# Refining an Antibody Fv Against a Helix-Turn-Helix Regulator

One histidine on this target was touched by both chains of the antibody, making it a natural landmark for the site. The target was a helix-turn-helix transcriptional regulator from Comamonadaceae, a member of a broad class of DNA-binding proteins. The binder was an Fv, with a heavy (VH) and a light (VL) variable domain. All structures here were modelled, and each effect on binding is a computed estimate, not a measurement.

Target sequence: MTRERKSRSEAEAIGFHLQQARKACGYTLEDVQNRTGVNVGQLSRFEAGQFTFITDNLQKFMNLLQESNVPVERHPQLVQRFAALLDRSPQHKVAATALIAALECLQ

Starting design, VH and VL: VH: EVQLVESGGGLVQPGGSLRLSCAASGFTFSDYNMNWVRQAPGKGLEWVSYITRNGASTYYADSVKGRFTISRDNAKNSLYLQMNSLRAEDTAVYYCARGDFLYTGFSWTYLFTYWGQGTLVTVSS VL: DIVMTQSPLSLPVTPGEPASISCRSSQSLLLSNGYNFLDWYLQKPGQSPQLLIYLASTRFSGVPDRFSGSGSGTDFTLKISRVEAEDVGVYYCMQSFRGYTFGQGTRLEIK

Co-folded model of the target and the binder:
């Protein structure tokens, strides 16, 4: 991650979003500590926006929540990419459909 | 298709109680956080309460803390709002709304993606 | 607290003509990742709200492309390129930068 300085306002917003994402995943701070090795006290400080940089420990917290996120759609980036292919041309639609059919044959 | 159907609204006196229900269908209810949002007659929208998908954590607007209790029953695909010590200012249409969160780089946003039709609660002497 | 202010509060339009709705926040909604934490909702007459635009400019699934969102920081705009009769209702902006705060709403009406 870049070493870009975060303003107090931005750090507080990121902290709010971290807390919401953690709670949405159903994790307590202890659950995050157990999964990342980052101390509960430090995690609490991150959620309060008490940081200036995205440190390694903050990145571990972010990575856990990204991996545990429940998206608006399951696999939204992949689904969006397929939708774009289906709409790009009739030839792309035929090819993408055939690819899906081939994958469905796997056991 | 996603459907959310609220019920349980009605007329109640100040200090009274009501229990609202929201029946969900068309999606895996237990995968999503759920919300109550209200709208006073002729006014804008106000978020009321939020419950996590497994029901382990609940959150409330300051205006309702201590008086309202959000809960869910994932086996029945149902969301509830128990409203006690009702005040005239609680008069509103109450909507249940599905909450989705989205990763945005090193941050997240939370969206109210689908809403029910609402149920009217009137608190009047 | 972040205050959201919409203008106009009432917007009469002729069908087929464009419409533009402004939303202003008391604090910047922009993070350094480039995203603005501003969403738009529509409440049609007798209906519940529905999500239109999220993160200032991204259309939600199923929303017609005549709807577009723009702006950054504190000033945001929802545009409808050609208003249709079904677009009548109250439009709300909402910030999700810190907490969740709705604007007061803009009523779009057909003249």

Each chain is numbered sequentially from its first residue. The landmark was target His17. Around it, the epitope was mostly helical: Ala13, Ala21, Ala24 and Leu65 offered nonpolar surface, Glu10 and Glu12 negative charge, and Lys23 positive charge. VH lay across Lys23, Ala24 and Gln66, while VL covered Glu10, Ala13 and Phe16. Each trial below edited the working design, meaning the best version so far.

## Trial 1: VH Asn33→Met / VH Asp100→Glu

VH Asn33, in CDR-H1, rested against target Ala24. VH Asp100, in CDR-H3, came only marginally near Pro71. With both edits made, the binder was predicted to bind the target better, and they were carried forward. Met33 stayed on Ala24, Glu100 reached Val72, and VH Tyr50 and Arg53 gained hydrogen bonds to Gln20 and the backbone of Ala24. Methionine's nonpolar chain probably suits Ala24 better than asparagine, though the two edits were not separated.

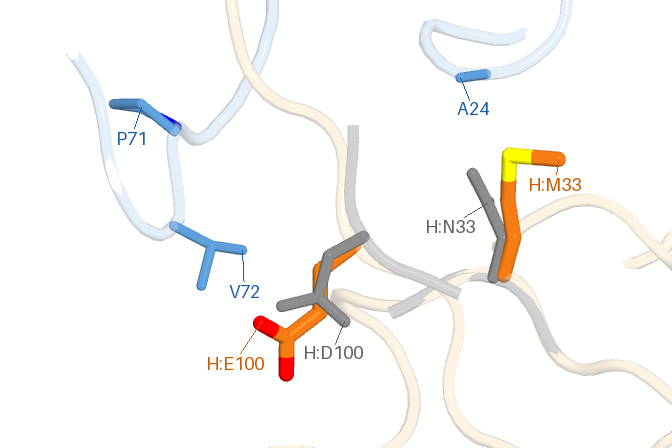
Close-up of VH Asn33→Met and Asp100→Glu near target Ala24, Pro71 and Val72, with old side chains gray, new ones orange and target residues blue. These views use one predicted model apiece and draw its polar contacts as dashes; the text goes by what most predictions agree on, which may be fewer bonds.

## Trial 2: VH Thr52→Ser

VH Thr52, in CDR-H2, lay against target Lys23. Carrying Ser52, the modelled complex appeared more stable than the previous best, so serine was kept. The new side chain touched Ala24 instead of Lys23, while Arg53 lost its hydrogen bond to the backbone of Ala24. The smaller residue may simply fit more easily beside the alanine.

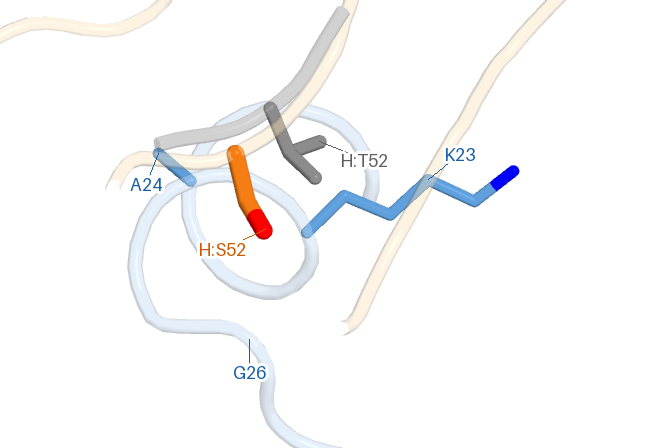
Close-up of VH Thr52→Ser near target Lys23, Ala24 and Gly26.

## Trial 3: VH Phe101→Leu

VH Phe101, in CDR-H3, covered target Gln20, Ala21 and Ala24. With leucine in its place, predicted binding was greatly enhanced, and the edit joined the working design. Leu101 kept Gln20 and Ala21 but not Ala24, and VH Tyr32 newly met Val72. Leucine stays nonpolar while being smaller than phenylalanine, which may suit this surface, but the contacts alone do not account for so large a gain.

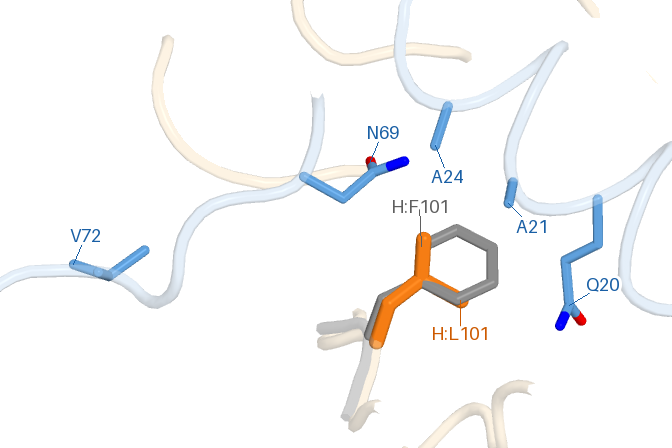
Close-up of VH Phe101→Leu near target Gln20, Ala21, Ala24, Asn69 and Val72.

## Trial 4: VH Tyr50→Trp / VH Leu101→Arg / VL Tyr100→Leu

VH Tyr50 touched target Lys23, and VH Leu101 covered Gln20 and Ala21. VL Tyr100, in CDR-L3, lay on Phe16 and both touched and hydrogen-bonded Gln20. The binder bearing all three edits was predicted to stick to the target far worse than the working design, which stayed unchanged. The modelled pose shifted. Trp50 spanned Lys23 and Ala24, Arg101 kept only Ala21 and made a backbone hydrogen bond to Ser68, and Leu100 had no lasting contact. A new salt bridge from VH Arg53 to Glu67 evidently did not compensate. Losing the tyrosine's contacts may have contributed, but no single edit can be blamed.

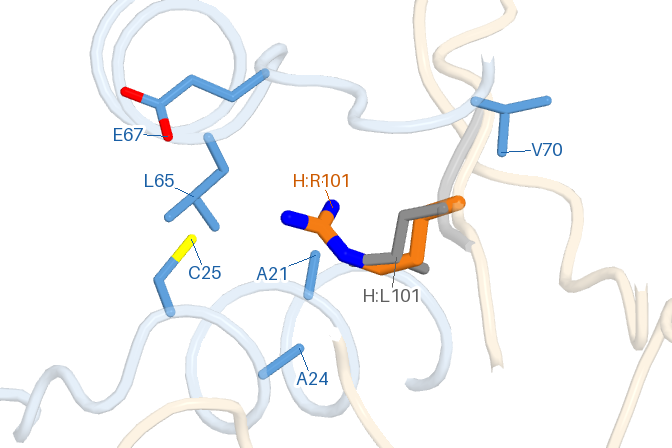
Close-up of VH Leu101→Arg near target Ala21, Ala24, Cys25, Leu65, Glu67 and Val70, with the old binder laid onto the new pose.

## Trial 5: VL Ser32→Ile

VL Ser32, in CDR-L1, hydrogen-bonded target Lys6 and Glu10 and also made a backbone hydrogen bond to Glu10. With isoleucine there, contact with the target was expected to weaken severely, and serine was retained. Ile32 touched Glu4 and Lys6 and kept only the backbone bond. A nonpolar side chain cannot replace serine's hydrogen bonds among these charged residues, the likely source of the loss.

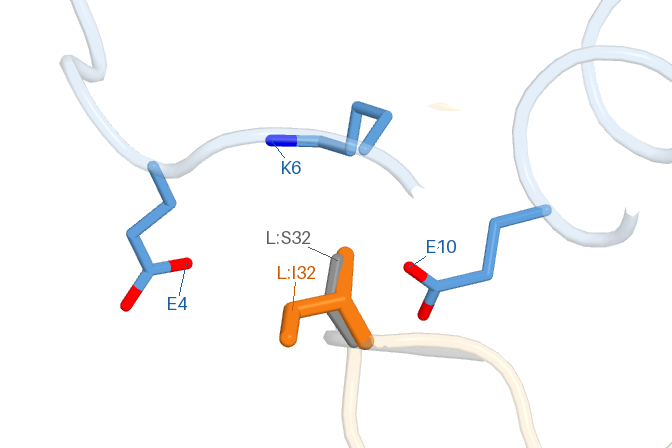
Close-up of VL Ser32→Ile near target Glu4, Lys6 and Glu10.

## Trial 6: VH Ser57→Arg

VH Ser57, in CDR-H2, sat against target Lys23. The predicted affinity of the arginine version came out far lower, and the edit was dropped. Arg57 met Gly26 instead, while neighboring Thr58 lost its backbone hydrogen bond to Lys23 and Tyr59 lost Phe16. Placing a second positive charge near Lys23 probably caused repulsion.

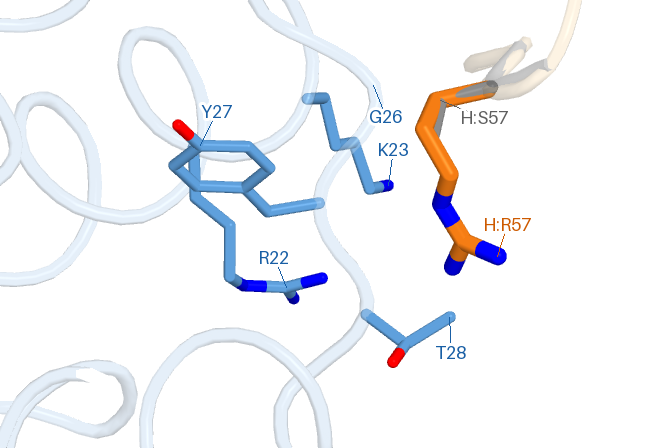
Close-up of VH Ser57→Arg near target Arg22, Lys23, Gly26, Tyr27 and Thr28.

## Trial 7: VH Phe106→Leu / VL Tyr100→Val

VH Phe106, in CDR-H3, filled a nonpolar patch of target Ile14, Ile54 and Met62. VL Tyr100 held Phe16 and Gln20 as before. With both edits made, the binder was predicted to bind the target far worse, so neither was carried forward. Leu106 no longer reached Met62, and Val100 had no steady partner. Several CDR-H2 contacts with Lys23 and Ala24 also disappeared. Both replacements were smaller and lacked an aromatic ring, a plausible cause, but their shares are unknown.

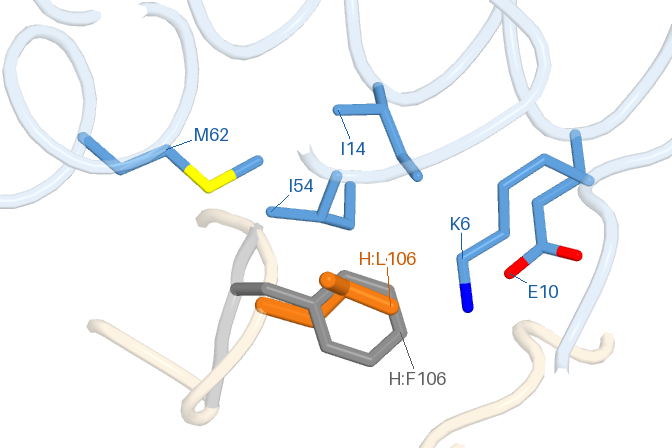
Close-up of VH Phe106→Leu near target Lys6, Glu10, Ile14, Ile54 and Met62.

## Trial 8: VH Leu101→Gln

VH Leu101 still covered target Gln20 and Ala21. Carrying Gln101, the complex appeared much less stable than the running best in the models, and leucine stayed. Gln101 hydrogen-bonded Gln20 but left Ala21, while VH Arg53 lost its bond to Asn69 and Trp108 its contact with His17. One new polar contact probably could not repay the lost nonpolar cover.

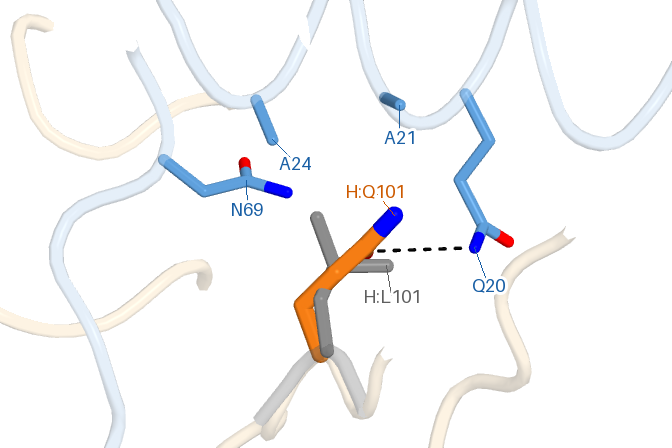
Close-up of VH Leu101→Gln near target Gln20, Ala21, Ala24 and Asn69.

## Trial 9: VH Arg53→His / VL Phe97→Leu / VL Gly99→Pro

VH Arg53 shared a backbone-to-backbone hydrogen bond with target Ala24 and also bonded Asn69. VL Phe97 touched Ala13 and made a backbone hydrogen bond to His17, while VL Gly99 only skirted Phe16. With the three edits applied, binding was presumably much reduced, and the working design stood. His53 bonded the backbone of Ala24 and met Cys25, but lost Asn69. Leu97 kept its predecessor's contacts, and Pro99 lay on Phe16. Losing the longer, charged arginine may have mattered, but the trial cannot isolate it.

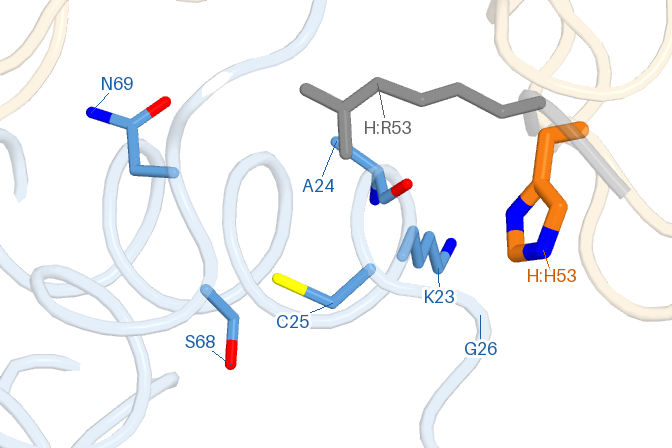
Close-up of VH Arg53→His near target Lys23, Ala24, Cys25, Gly26, Ser68 and Asn69.

## Trial 10: VH Ser52→Leu

VH Ser52 rested on target Ala24. The binder bearing leucine was predicted to stick to the target far worse than the running best, so serine remained. Leu52 touched both Lys23 and Ala24, yet VH Tyr50, Ser57 and Thr58 all lost their contacts with Lys23. The larger side chain probably crowded its neighbors.

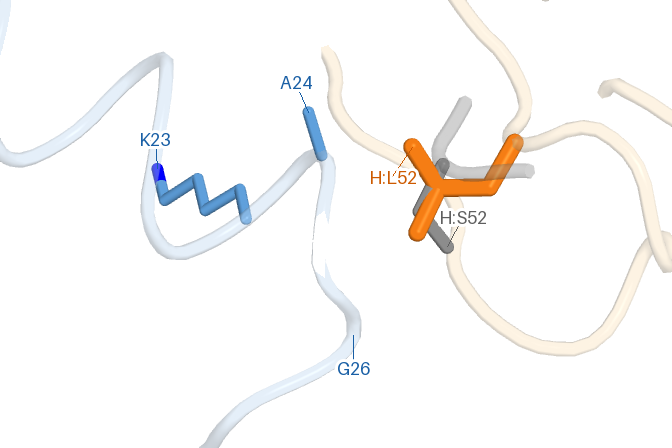
Close-up of VH Ser52→Leu near target Lys23, Ala24 and Gly26.

## Trial 11: VL Ser96→Asn / VL Arg98→Val / VL Gly99→Asn

All three residues were in CDR-L3. Ser96 made a backbone hydrogen bond to target His17, Arg98 touched Phe16 and formed a salt bridge with Glu12, and Gly99 was at the edge of Phe16. With these edits applied, contact with the target was expected to strengthen, and all three were carried forward. Asn96 kept the backbone bond, Val98 touched Glu12 and Ala13, and Asn99 remained peripheral. VL Gln27 gained a hydrogen bond to Ser9. Valine's nonpolar contact with Ala13 may have helped offset the lost salt bridge, but the contacts do not settle which edit mattered.

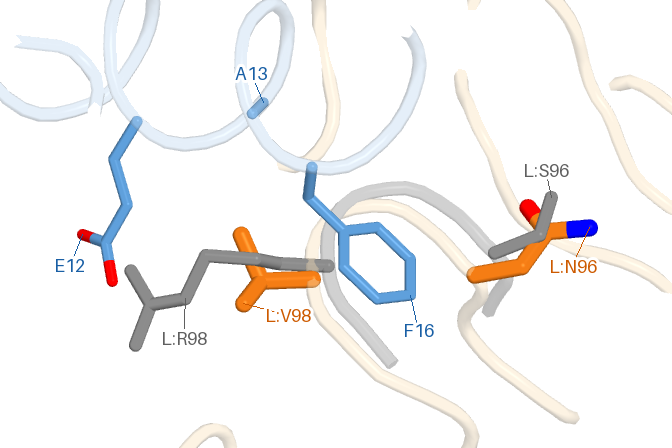
Close-up of VL Ser96→Asn and Arg98→Val near target Glu12, Ala13 and Phe16.

## Trial 12: VH Ser52→Tyr / VL Phe97→Trp / VL Asn99→Asp

VH Ser52 touched target Ala24, VL Phe97 held Ala13 and the backbone bond to His17, and VL Asn99 barely met Phe16. The predicted affinity of the triple variant was lower, and the working design was left alone. Tyr52 spread over Gln20, Lys23 and Ala24. Trp97 added Ser9 and Glu10, while Asp99 changed little. VH Met33 lost Ala24, and Tyr50 exchanged Lys23 for Gln20. Bulk at position 52 may have displaced these neighbors, though the edits were not tested apart.

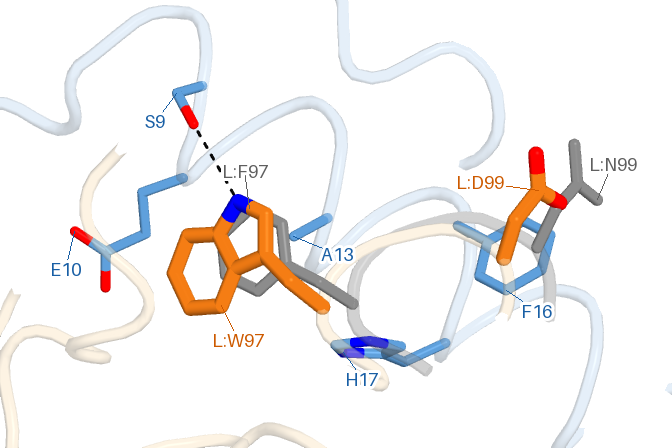
Close-up of VL Phe97→Trp and Asn99→Asp near target Ser9, Glu10, Ala13, Phe16 and His17.

## Trial 13: VH Ser52→Thr

VH Ser52 again began on target Ala24. With threonine there, the binder was predicted to bind the target worse, and serine was kept. Thr52 returned to Lys23, while VH Met33 left Ala24 and Tyr50 left Lys23, both for Gln20. Even the small extra bulk of threonine seems unwelcome here.

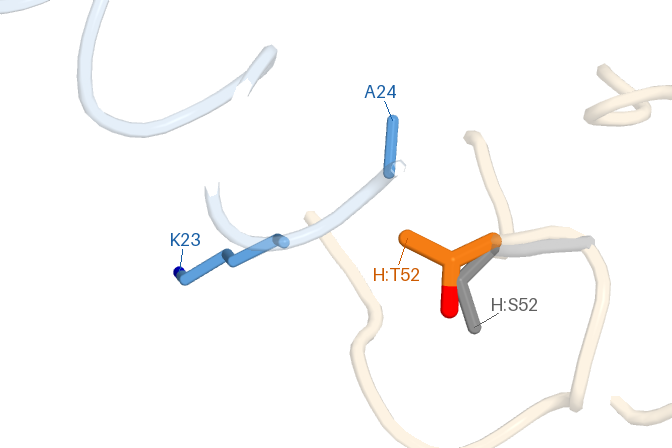
Close-up of VH Ser52→Thr near target Lys23 and Ala24, with the old binder laid onto the new pose.

## Trial 14: VH Tyr103→Arg / VL Phe37→Val

VH Tyr103, in CDR-H3, touched and hydrogen-bonded target Gln66. VL Phe37, in CDR-L1, lay against His17. Carrying both edits, the modelled complex appeared less stable than the running best, and neither was adopted. Arg103 preserved both interactions with Gln66, but Val37 scarcely reached His17. VH Ser107 also lost its packing on His17. The smaller, nonaromatic valine may explain part of the decline, though the pair was not separated.

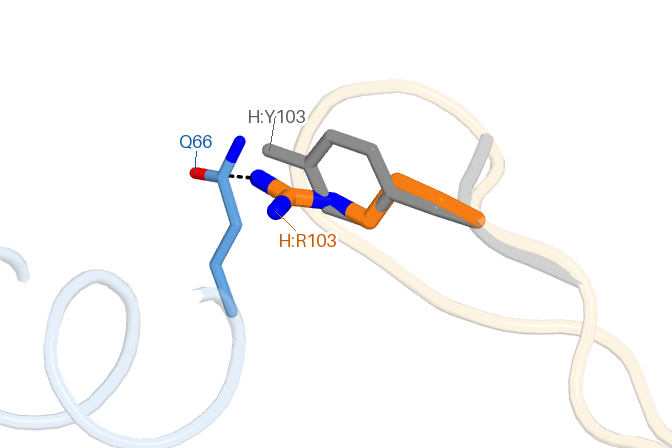
Close-up of VH Tyr103→Arg near target Gln66.

## Trial 15: VL Phe60→Thr

VL Phe60, in CDR-L2, had no steady contact with the target. With threonine in its place, binding was presumably maintained at about the same level, and the working design kept phenylalanine. Thr60 made no steady contact either, which fits the lack of effect.

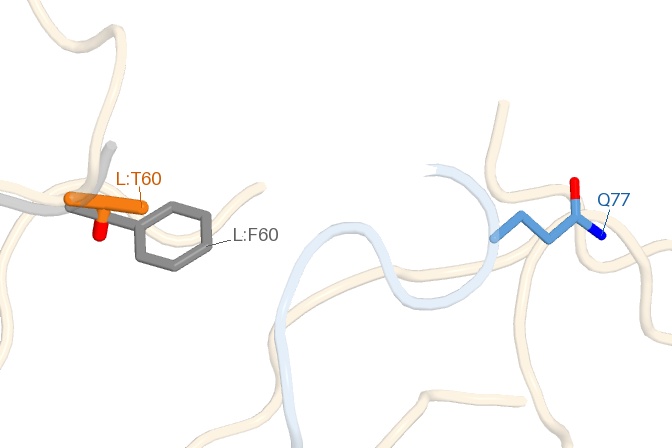
Close-up of VL Phe60→Thr near target Gln77.

## Trial 16: VH Trp108→Phe

VH Trp108, in CDR-H3, spanned target His17, Ala21, Leu65 and Gln66. The phenylalanine version was predicted to stick to the target worse than the running best, and tryptophan stayed. Phe108 kept Ala21 and Leu65 and gained a backbone hydrogen bond to His17, but its packing on His17 and Gln66 was gone. The smaller ring probably covered too little surface.

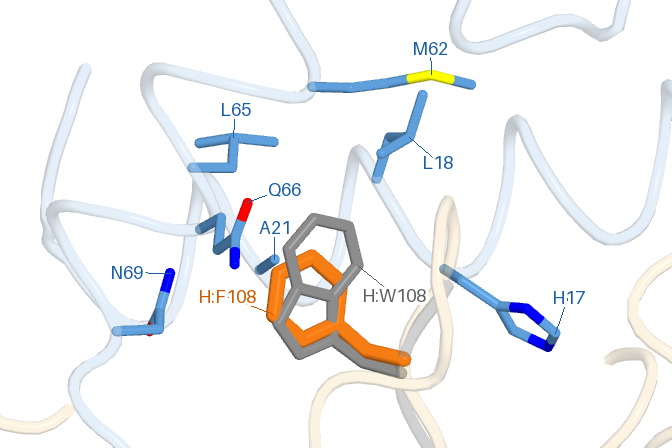
Close-up of VH Trp108→Phe near target His17, Leu18, Ala21, Met62, Leu65, Gln66 and Asn69.

## The final design

The overall best was the working design set in Trial 11. It combined VH Asn33→Met / Asp100→Glu / Thr52→Ser / Phe101→Leu with VL Ser96→Asn / Arg98→Val / Gly99→Asn, and its predicted binding was far better than the starting design's.

Final design, VH and VL: VH: EVQLVESGGGLVQPGGSLRLSCAASGFTFSDYMMNWVRQAPGKGLEWVSYISRNGASTYYADSVKGRFTISRDNAKNSLYLQMNSLRAEDTAVYYCARGELLYTGFSWTYLFTYWGQGTLVTVSS VL: DIVMTQSPLSLPVTPGEPASISCRSSQSLLLSNGYNFLDWYLQKPGQSPQLLIYLASTRFSGVPDRFSGSGSGTDFTLKISRVEAEDVGVYYCMQNFVNYTFGQGTRLEIK

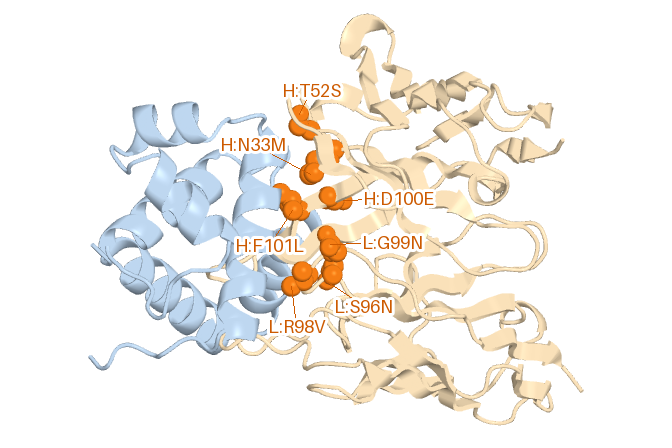
The whole final complex, with the target pale blue, the binder pale orange and the side chains that differ from the start shown as orange spheres.

## What this target wants from a binder

The predictions favored a small residue at VH 52, beside target Ala24 and Lys23. Serine outdid threonine in both directions and leucine in a single edit, and tyrosine fared poorly in a combination. At VH 101, facing Gln20 and Ala21, they favored leucine over phenylalanine and glutamine. Arginine also failed there, but alongside other edits. At VH 108, tryptophan's broad ring was preferred to phenylalanine across His17, Ala21, Leu65 and Gln66.

Polar needs were just as local. VL Ser32 was favored for its hydrogen bonds to Lys6 and Glu10, where isoleucine was costly. VH Ser57 was favored beside Lys23, where arginine's added positive charge was best avoided.

Other lessons are less certain. Keeping VL Tyr100 on Phe16 and Gln20 looked prudent, since both variants that replaced it did much worse, but each carried other edits. The same caution applies to VH Phe106 on its nonpolar patch, VH Arg53 near Ala24 and Asn69, and VL Phe37 on His17. Methionine at VH 33 and the CDR-L3 trio arrived in favorable groups, so their separate merits are unknown. VL 60, away from the interface, seemed to offer little leverage.

In short, the predictions favored nonpolar and aromatic cover over the helical surface, small side chains beside Ala24 and Lys23, and hydrogen bonding near Lys6 and Glu10. They argued against bulk at VH 52, polarity at VH 101 and extra positive charge near Lys23.